Nanobody substitutions against an archaeal MoaD/ThiS family protein

The target, a MoaD/ThiS family protein from a Thermoprotei archaeon: MRWGMPLRIRVRYLGVLRDYLGVFEDVLEFDDGDYSIKDVLEAIRDIRPKYRRIESMLPMVWVYLNGKQVLPLSKVKVSDGDEVALMPTLHEGG

The starting binder, a 124-residue nanobody (VHH): QVQLVESGGGLVQAGGSLKVSCAASGRTDLIGLMAWFRQAPGKEREFVSGIKRDGSTYYADSVKGRFTISRDNTKNTVSLQMDSLKPEDTAVYYCAARLRYRPVDEDPDRIYYWGQGTQVTVSS

In silico complex, binder last:
Amino acid sequence: MRWGMPLRIRVRYLGVLRDYLGVFEDVLEFDDGDYSIKDVLEAIRDIRPKYRRIESMLPMVWVYLNGKQVLPLSKVKVSDGDEVALMPTLHEGG
Amino acid sequence: QVQLVESGGGLVQAGGSLKVSCAASGRTDLIGLMAWFRQAPGKEREFVSGIKRDGSTYYADSVKGRFTISRDNTKNTVSLQMDSLKPEDTAVYYCAARLRYRPVDEDPDRIYYWGQGTQVTVSS
């Protein structure tokens, strides 16, 4: 039974994330509602414990929404069909 | 991690009423729907009732008009008021939780968390 109209978000794992996780993407389905970039990252951490582990070992993971860099705690809303790319870095800052 | 604990089961005569409750603890922010399922001896587990985070309620045809699902405004507790009980309602009642998010390649009706169940027995 499906309840509500779900949103689908494509998550891409770049660099060492791809290698560590063994996958280059996930497609996530969210129940009907409003979700931000922060919410998407929390969902990834819940669904993939390995992501949570490697994220804690990295100085920074850059987040891109449809190719545009956003902050990990951003309240920017996501829409059905959006792509969130995750790029790890060994260098802090910009 | 979500833990679900049922309470309120028991023995009741046909035509009577009983209220079962489910308390959720842990990562309750993961829950998109809380539901009741039941399983009678020798039968498959079946959906009884559910309630979404937005308050929308759902009922199996066999219980519509007799059972009422509700959520405590303090959250994390869902109750099922069962009226006009019949012997056919005898079953172990399980609290269940579906996540707000999932990979698309999973069954969209997958239940991630189950309680241990509470016995409801309706005597003739």

The site on the target spans a helical face (Asp39, Glu42, Ala43, Asp46, Ile47), strand residues (Arg8 and Val27 through Phe30) and loops, including Met1, Trp3, Asp31 and Tyr35. Nanobody numbering runs sequentially along the chain and follows no antibody scheme. All structures are computer models, and every effect on binding is predicted from them rather than measured. Each design is compared with the parent sequence, meaning the best one so far.

Provided R27H, Y101L and P108L are present, the binder's hold on the target is predicted to loosen greatly. In the parent sequence, binder Arg27 in CDR1 forms a salt bridge with target Asp46. In CDR3, Tyr101 lies against target Phe30, Ala43, Asp46 and Ile47 and hydrogen bonds to Asp46, while Pro108 rests on target Arg2. Histidine is mostly uncharged and leucine offers neither ring nor hydroxyl, so both polar links to Asp46 may be lost. The variant finds no reliable placement.

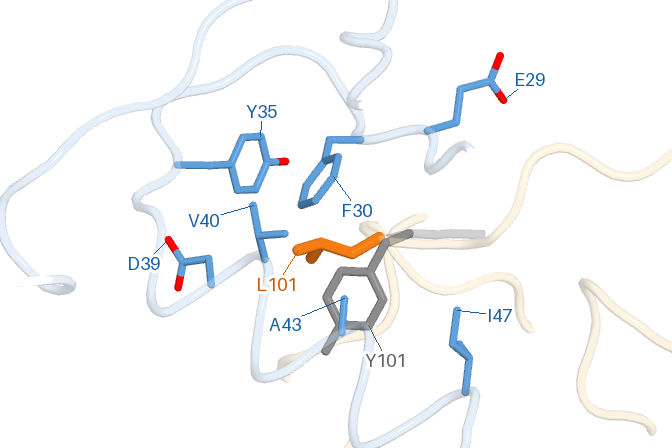
Y101L near target Phe30, Ala43 and Ile47, with the old side chain gray, the new one orange and target residues blue. These views use one predicted model apiece and draw its polar contacts as dashes; the description keeps to bonds found in a majority of the models.

For Y58W, R100F and D109N, predicted binding to the target is lower. Binder Tyr58 in CDR2 normally leans on target Trp3, the Arg100 backbone pairs with that of target Asp31, and Asp109 hydrogen bonds to the backbone of target Met1. The new complex is too uncertain to show which change is responsible.

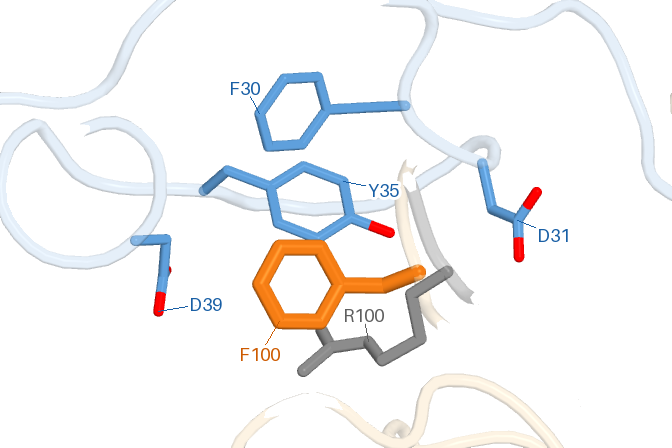
R100F with target Phe30, Asp31, Tyr35 and Asp39.

The bottom line on R102M is poorer predicted binding. Binder Arg102 in CDR3 pairs its backbone with target Glu29 and forms salt bridges with Glu29 and Asp31. Methionine keeps a long side chain but has no polar tip to offer these acids, a plausible reason why the model no longer settles on a binding mode.

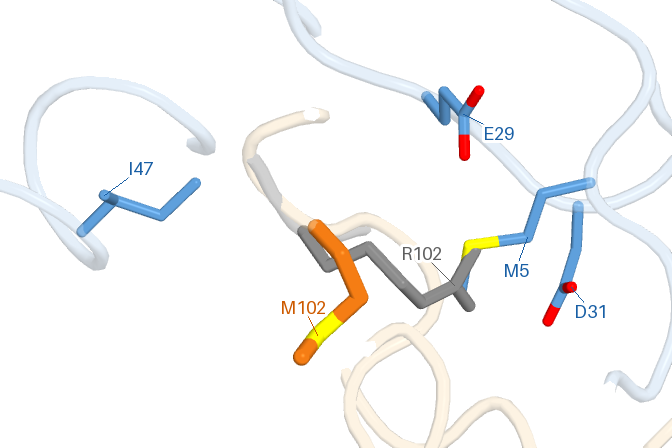
R102M with target Met5, Glu29, Asp31 and Ile47.

The modelled interface after G32L is plausibly much less stable. Binder Gly32 in CDR1 only grazes target Asp31, and the leucine variant cannot be placed with confidence. Since this substitution comes alone, the position evidently matters: there may be little room for a side chain, or the loop may need glycine's backbone freedom.

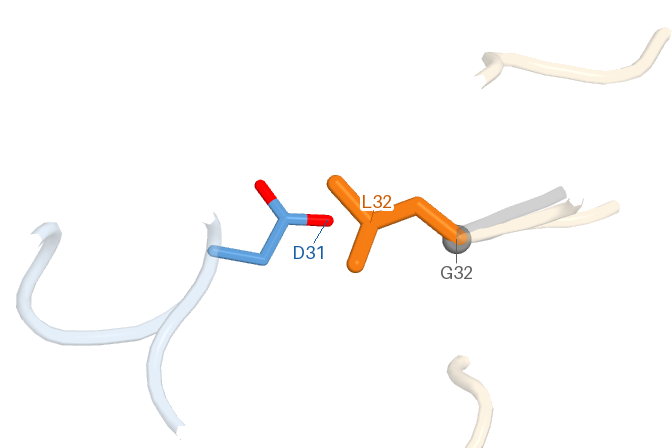
G32L beside target Asp31, with the variant laid onto the earlier design's pose.

The design with L33S and Y101S is predicted to be a far worse binder. Binder Leu33 in CDR1 ordinarily contacts target Trp3, and Tyr101 sits between the target's strand and helix. Serine is small and polar, so hydrophobic contact is probably lost in both places. No dependable model of the complex emerges.

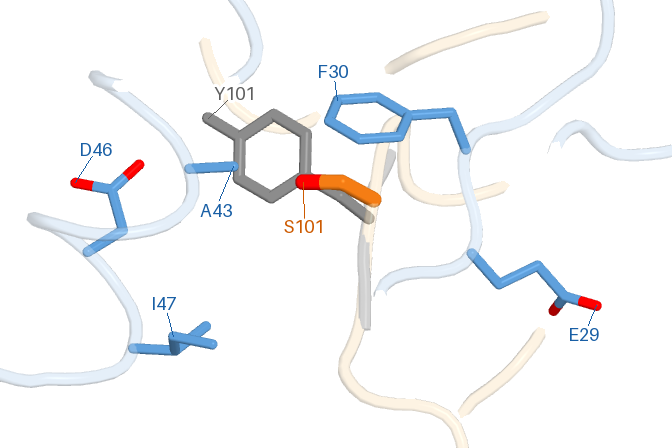
Y101S with target Phe30, Ala43, Asp46 and Ile47.

Once Y101F and D109S are introduced, the nanobody is expected to become a weaker binder. Phenylalanine keeps the ring at binder position 101 but lacks the hydroxyl for bonding to target Asp46, and serine may not reach target Met1 as Asp109 does. Either could matter, and the variant's placement remains unresolved.

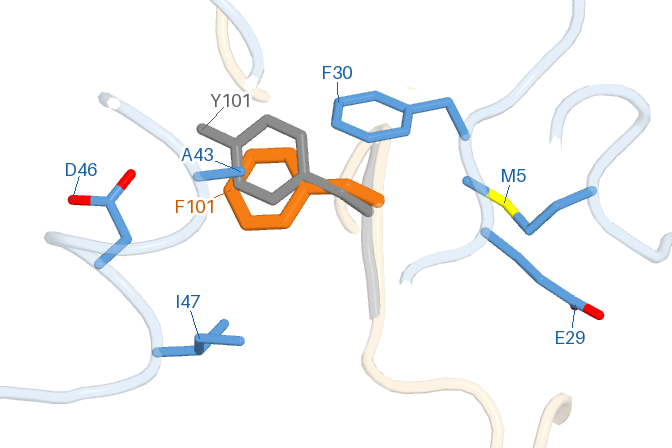
Y101F with target Phe30, Ala43, Asp46 and Ile47.

Provided L30I, Y58I and Y101H are present, the binder's predicted grip stays about the same. Binder His101 reproduces the tyrosine's contacts with target Phe30, Ala43, Asp46 and Ile47, including the hydrogen bond to Asp46. This suggests that the position suits a flat ring able to donate a hydrogen bond. Binder Ile30 only brushes target Asp46, where leucine sat more fully, and Ile58 loses steady contact with target Trp3, at little apparent cost. The parent sequence is kept.

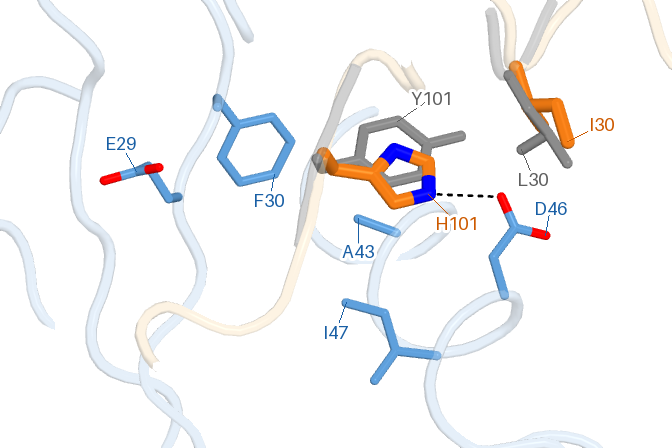
Y101H and L30I with target Phe30, Ala43, Asp46 and Ile47.

For R27H, L99A and Y101L, computed binding is lower. Binder Leu99 in CDR3 has only a glancing contact with target Asp31, so alanine removes little directly. The other substitutions again take away the groups that bond to target Asp46. They are the likelier cause, though the complex is too poorly defined to tell.

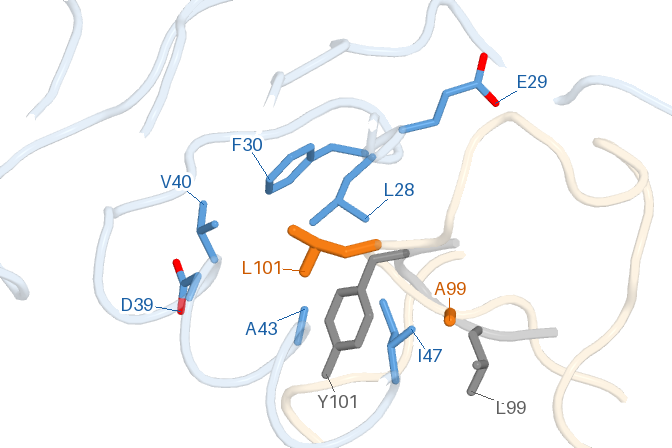
Y101L and L99A with target Glu29, Phe30, Ala43 and Ile47.

G32S, Y58G and R98H together come down to poorer predicted binding. Binder Arg98 in CDR3 lies on target Trp3 and forms a salt bridge with target Asp31, which the shorter histidine is unlikely to preserve. The design also removes the binder's Tyr58 ring from beside Trp3 and adds a side chain at Gly32. Without a trustworthy model, these effects cannot be separated.

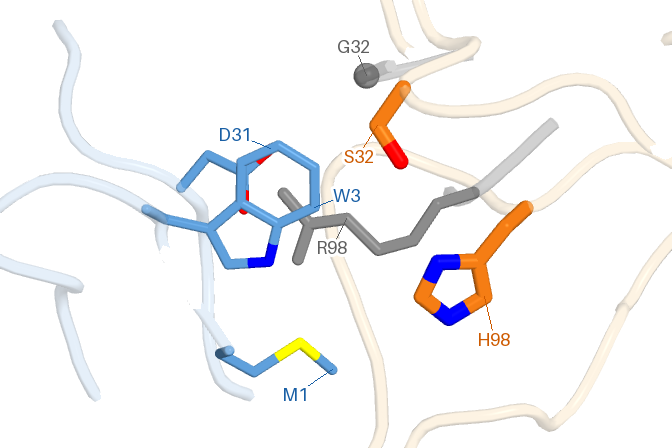
G32S and R98H with target Met1, Trp3 and Asp31.

The modelled interface after L30R is plausibly more stable. Binder Leu30 in CDR1 only rests against target Asp46, whereas Arg30 lies along target Glu42 and forms salt bridges with both acids. A long, positive side chain appears to suit this acidic helix face better than leucine does. This design becomes the parent sequence.

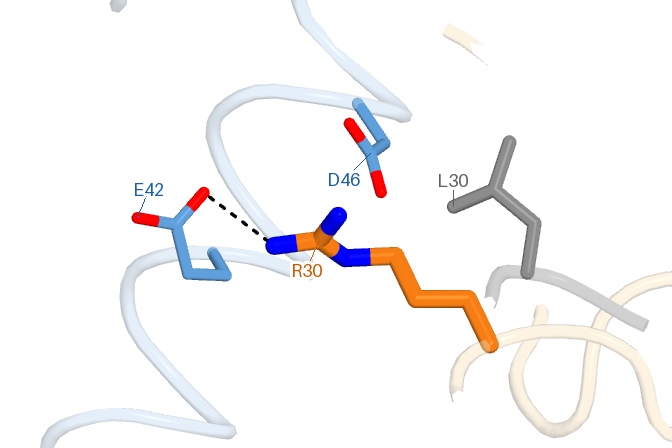
L30R with target Glu42 and Asp46.

With L99Y, R100F and R102Y, the prediction is a far better binder. Binder Phe100 keeps the backbone bond to target Asp31 and the contacts with Asp31 and Tyr35. It gives up arginine's hydrogen bond to Tyr35 but also reaches target Phe30, joining an aromatic patch. Binder Tyr102 keeps the backbone pairing with target Glu29 and trades the salt bridges for close contact and a hydrogen bond with that residue. Tyr99 merely shifts a faint contact from target Asp31 to Asp46. All three are carried forward. R100F also appeared in an earlier losing design, which shows how little a group's result says about any one member.

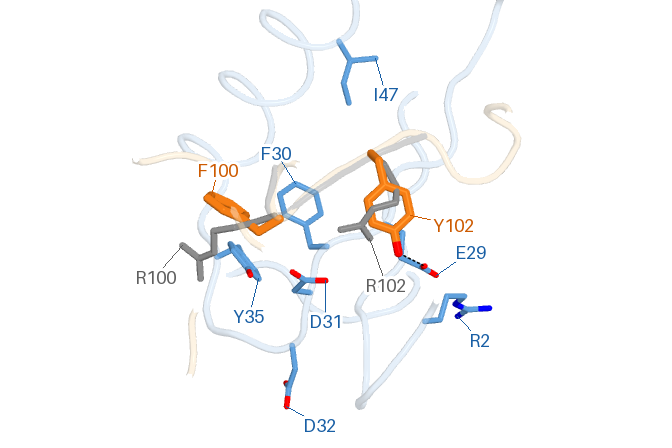
R100F and R102Y with target Glu29, Phe30, Asp31 and Tyr35.

Once R98Y, V104W and Y112L are introduced, the nanobody is predicted to become a much weaker binder. Tyrosine cannot form binder Arg98's salt bridge with target Asp31. Binder Val104 fits against target Arg8, Val27 and Glu29 while pairing its backbone with Val27, and tryptophan may be too bulky there. Binder Tyr112 has no lasting target contact to lose. No convincing bound arrangement is found.

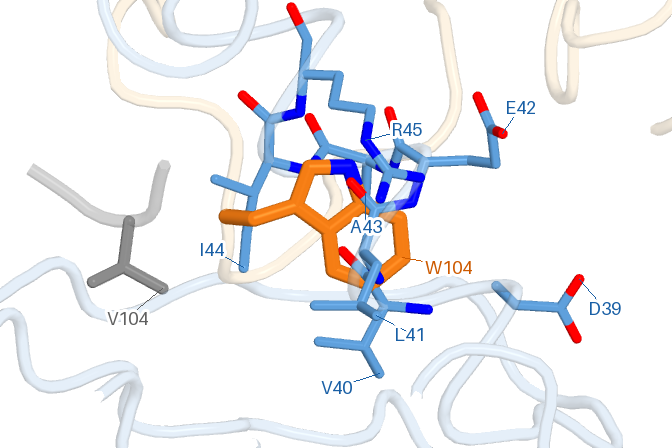
V104W with target Asp39 through Arg45, the variant laid onto the earlier design's pose.

Provided G32S, Y101K and Y102F are present, the binder's hold is expected to loosen sharply. Lysine at binder position 101 could complement target Asp46 but has no ring to lay against target Phe30 and Ile47. Phe102 lacks the hydroxyl available for bonding to target Glu29, and Ser32 again replaces the CDR1 glycine. The binder's position becomes uncertain, so each explanation is tentative.

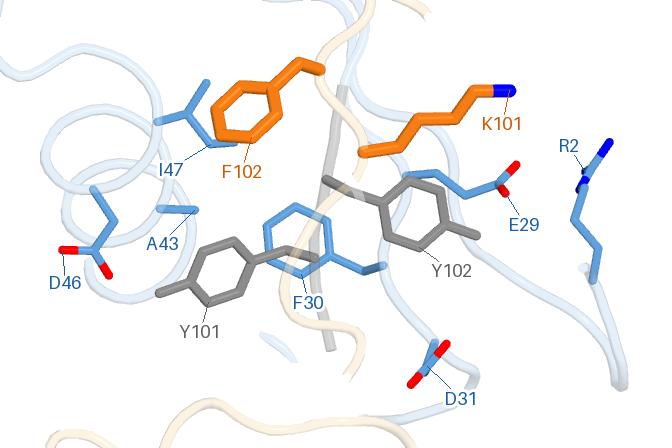
Y101K and Y102F with target Glu29, Phe30, Asp46 and Ile47, the variant laid onto the earlier design's pose.

For R30L, F100P and E106L, predicted binding is far lower. Returning binder position 30 to leucine forfeits the salt bridges with target Glu42 and Asp46. Proline at 100 removes the aromatic ring and, having no amide hydrogen, may disrupt backbone pairing with target Asp31. Binder Glu106 makes no regular target contact. The variant yields no well-defined complex.

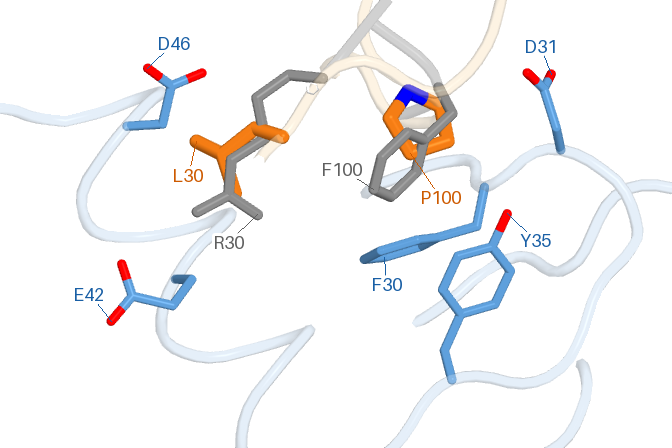
F100P and R30L with target Phe30, Asp31, Tyr35, Glu42 and Asp46.

The net result of F100R and Y102R is poorer predicted binding. Both binder arginines keep their backbone bonds, and Arg102 regains its salt bridges with target Glu29 and Asp31. Arg100 still touches target Tyr35 but loses the side-chain contact with Phe30 and Asp31. Because binder Tyr99 stays, this reversal shows that the aromatic pair contributes to the earlier gain, without dividing the credit between them. Close ring contact seems worth more here than matching charge.

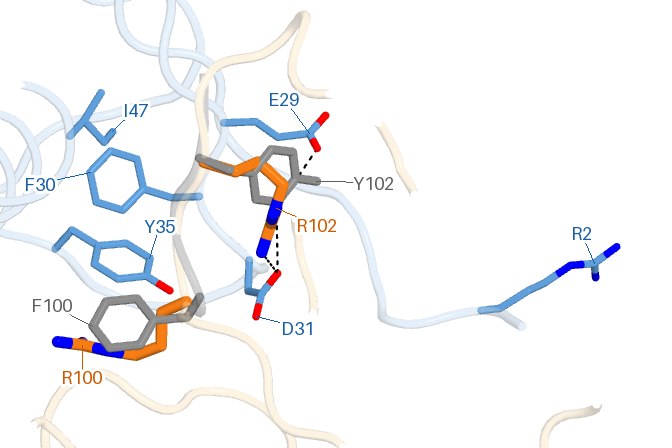
Y102R and F100R with target Glu29, Phe30, Asp31 and Tyr35.

The modelled interface after Y58V, Y99N and V104N is plausibly less stable. Binder Val58 still reaches target Trp3, while Asn99 loses a marginal contact with target Asp46. Binder Asn104 keeps the backbone bond to target Val27 and adds a hydrogen bond to Glu29, but no longer contacts Arg8. The new bond may not repay the loss of nonpolar surface, although no substitution is isolated.

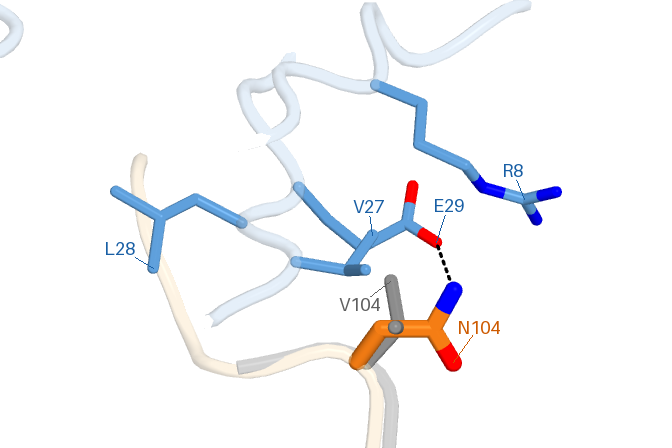
V104N with target Arg8, Val27, Leu28 and Glu29.

A design carrying D107P and P108E is probably a better binder, according to the prediction. Neither CDR3 position contacts the target steadily in the current parent sequence. Binder Glu108 now lies against target Met1 and hydrogen bonds to its backbone, a good use of a long, acidic side chain at the chain's amino end. Pro107 stays clear of the target but may shape the loop. The pair is carried forward, with the credit undivided.

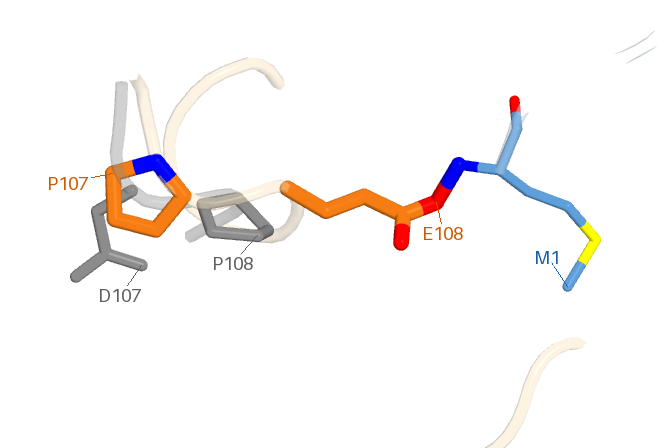
P108E and D107P with target Met1.

Once F100R, D105T and E108D are introduced, the nanobody is expected to become a weaker binder. Binder Arg100 retains only the backbone bond to target Asp31, losing the ring's contacts with Phe30, Asp31 and Tyr35. The shorter Asp108 leaves target Met1 for a salt bridge with Arg2, and position 105 makes no steady contact either way. Binder Arg30 gains a salt bridge with target Asp46, and Val104 a backbone hydrogen bond with target Arg2, but these apparently do not compensate.

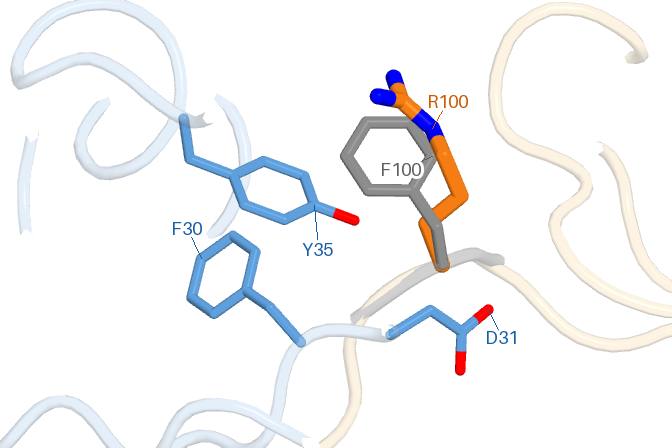
F100R with target Phe30, Asp31 and Tyr35.

The best design overall carries L30R, L99Y, R100F, R102Y, D107P and P108E. It is predicted to bind far better than the starting nanobody, and its interface is modelled with confidence.

Its sequence is: QVQLVESGGGLVQAGGSLKVSCAASGRTDRIGLMAWFRQAPGKEREFVSGIKRDGSTYYADSVKGRFTISRDNTKNTVSLQMDSLKPEDTAVYYCAARYFYYPVDEPEDRIYYWGQGTQVTVSS

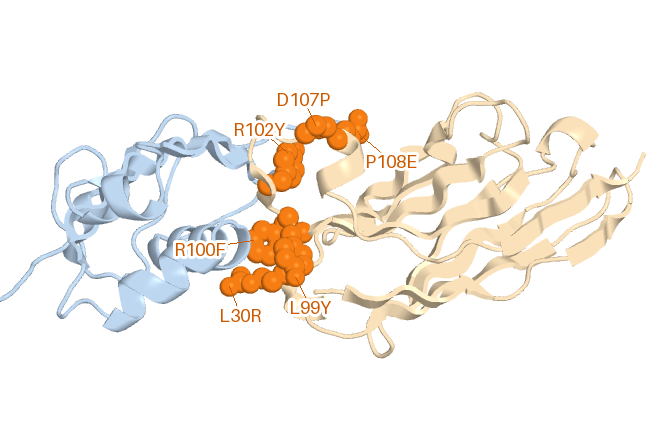
The whole final complex, with the target pale blue, the binder pale orange and side chains that differ from the start as orange spheres.

The predictions favor a CDR3 that pairs its backbone with target Asp31, Glu29 and Val27 through binder positions 100, 102 and 104. The preferred side chains are phenylalanine at 100 against target Phe30 and Tyr35, a hydrogen-bonding ring at 101 (tyrosine, or possibly histidine) against target Asp46, tyrosine at 102 on target Glu29, and compact valine at 104. Positive charge suits binder positions 27 and 30, facing target Glu42 and Asp46, and position 98, facing target Asp31. At the target's amino end, binder Leu33, framework Phe47, Lys52 and Tyr58 surround Trp3, while Glu108 reaches Met1.

The predictions disfavor leucine in place of binder Gly32 and methionine at 102, each tried alone. Evidence from combined substitutions also argues against serine at 32, a residue at 101 lacking either ring or hydrogen bond donor, replacing Arg98, proline at 100, tryptophan at 104, and restoring arginine at 100 and 102 for the sake of charge.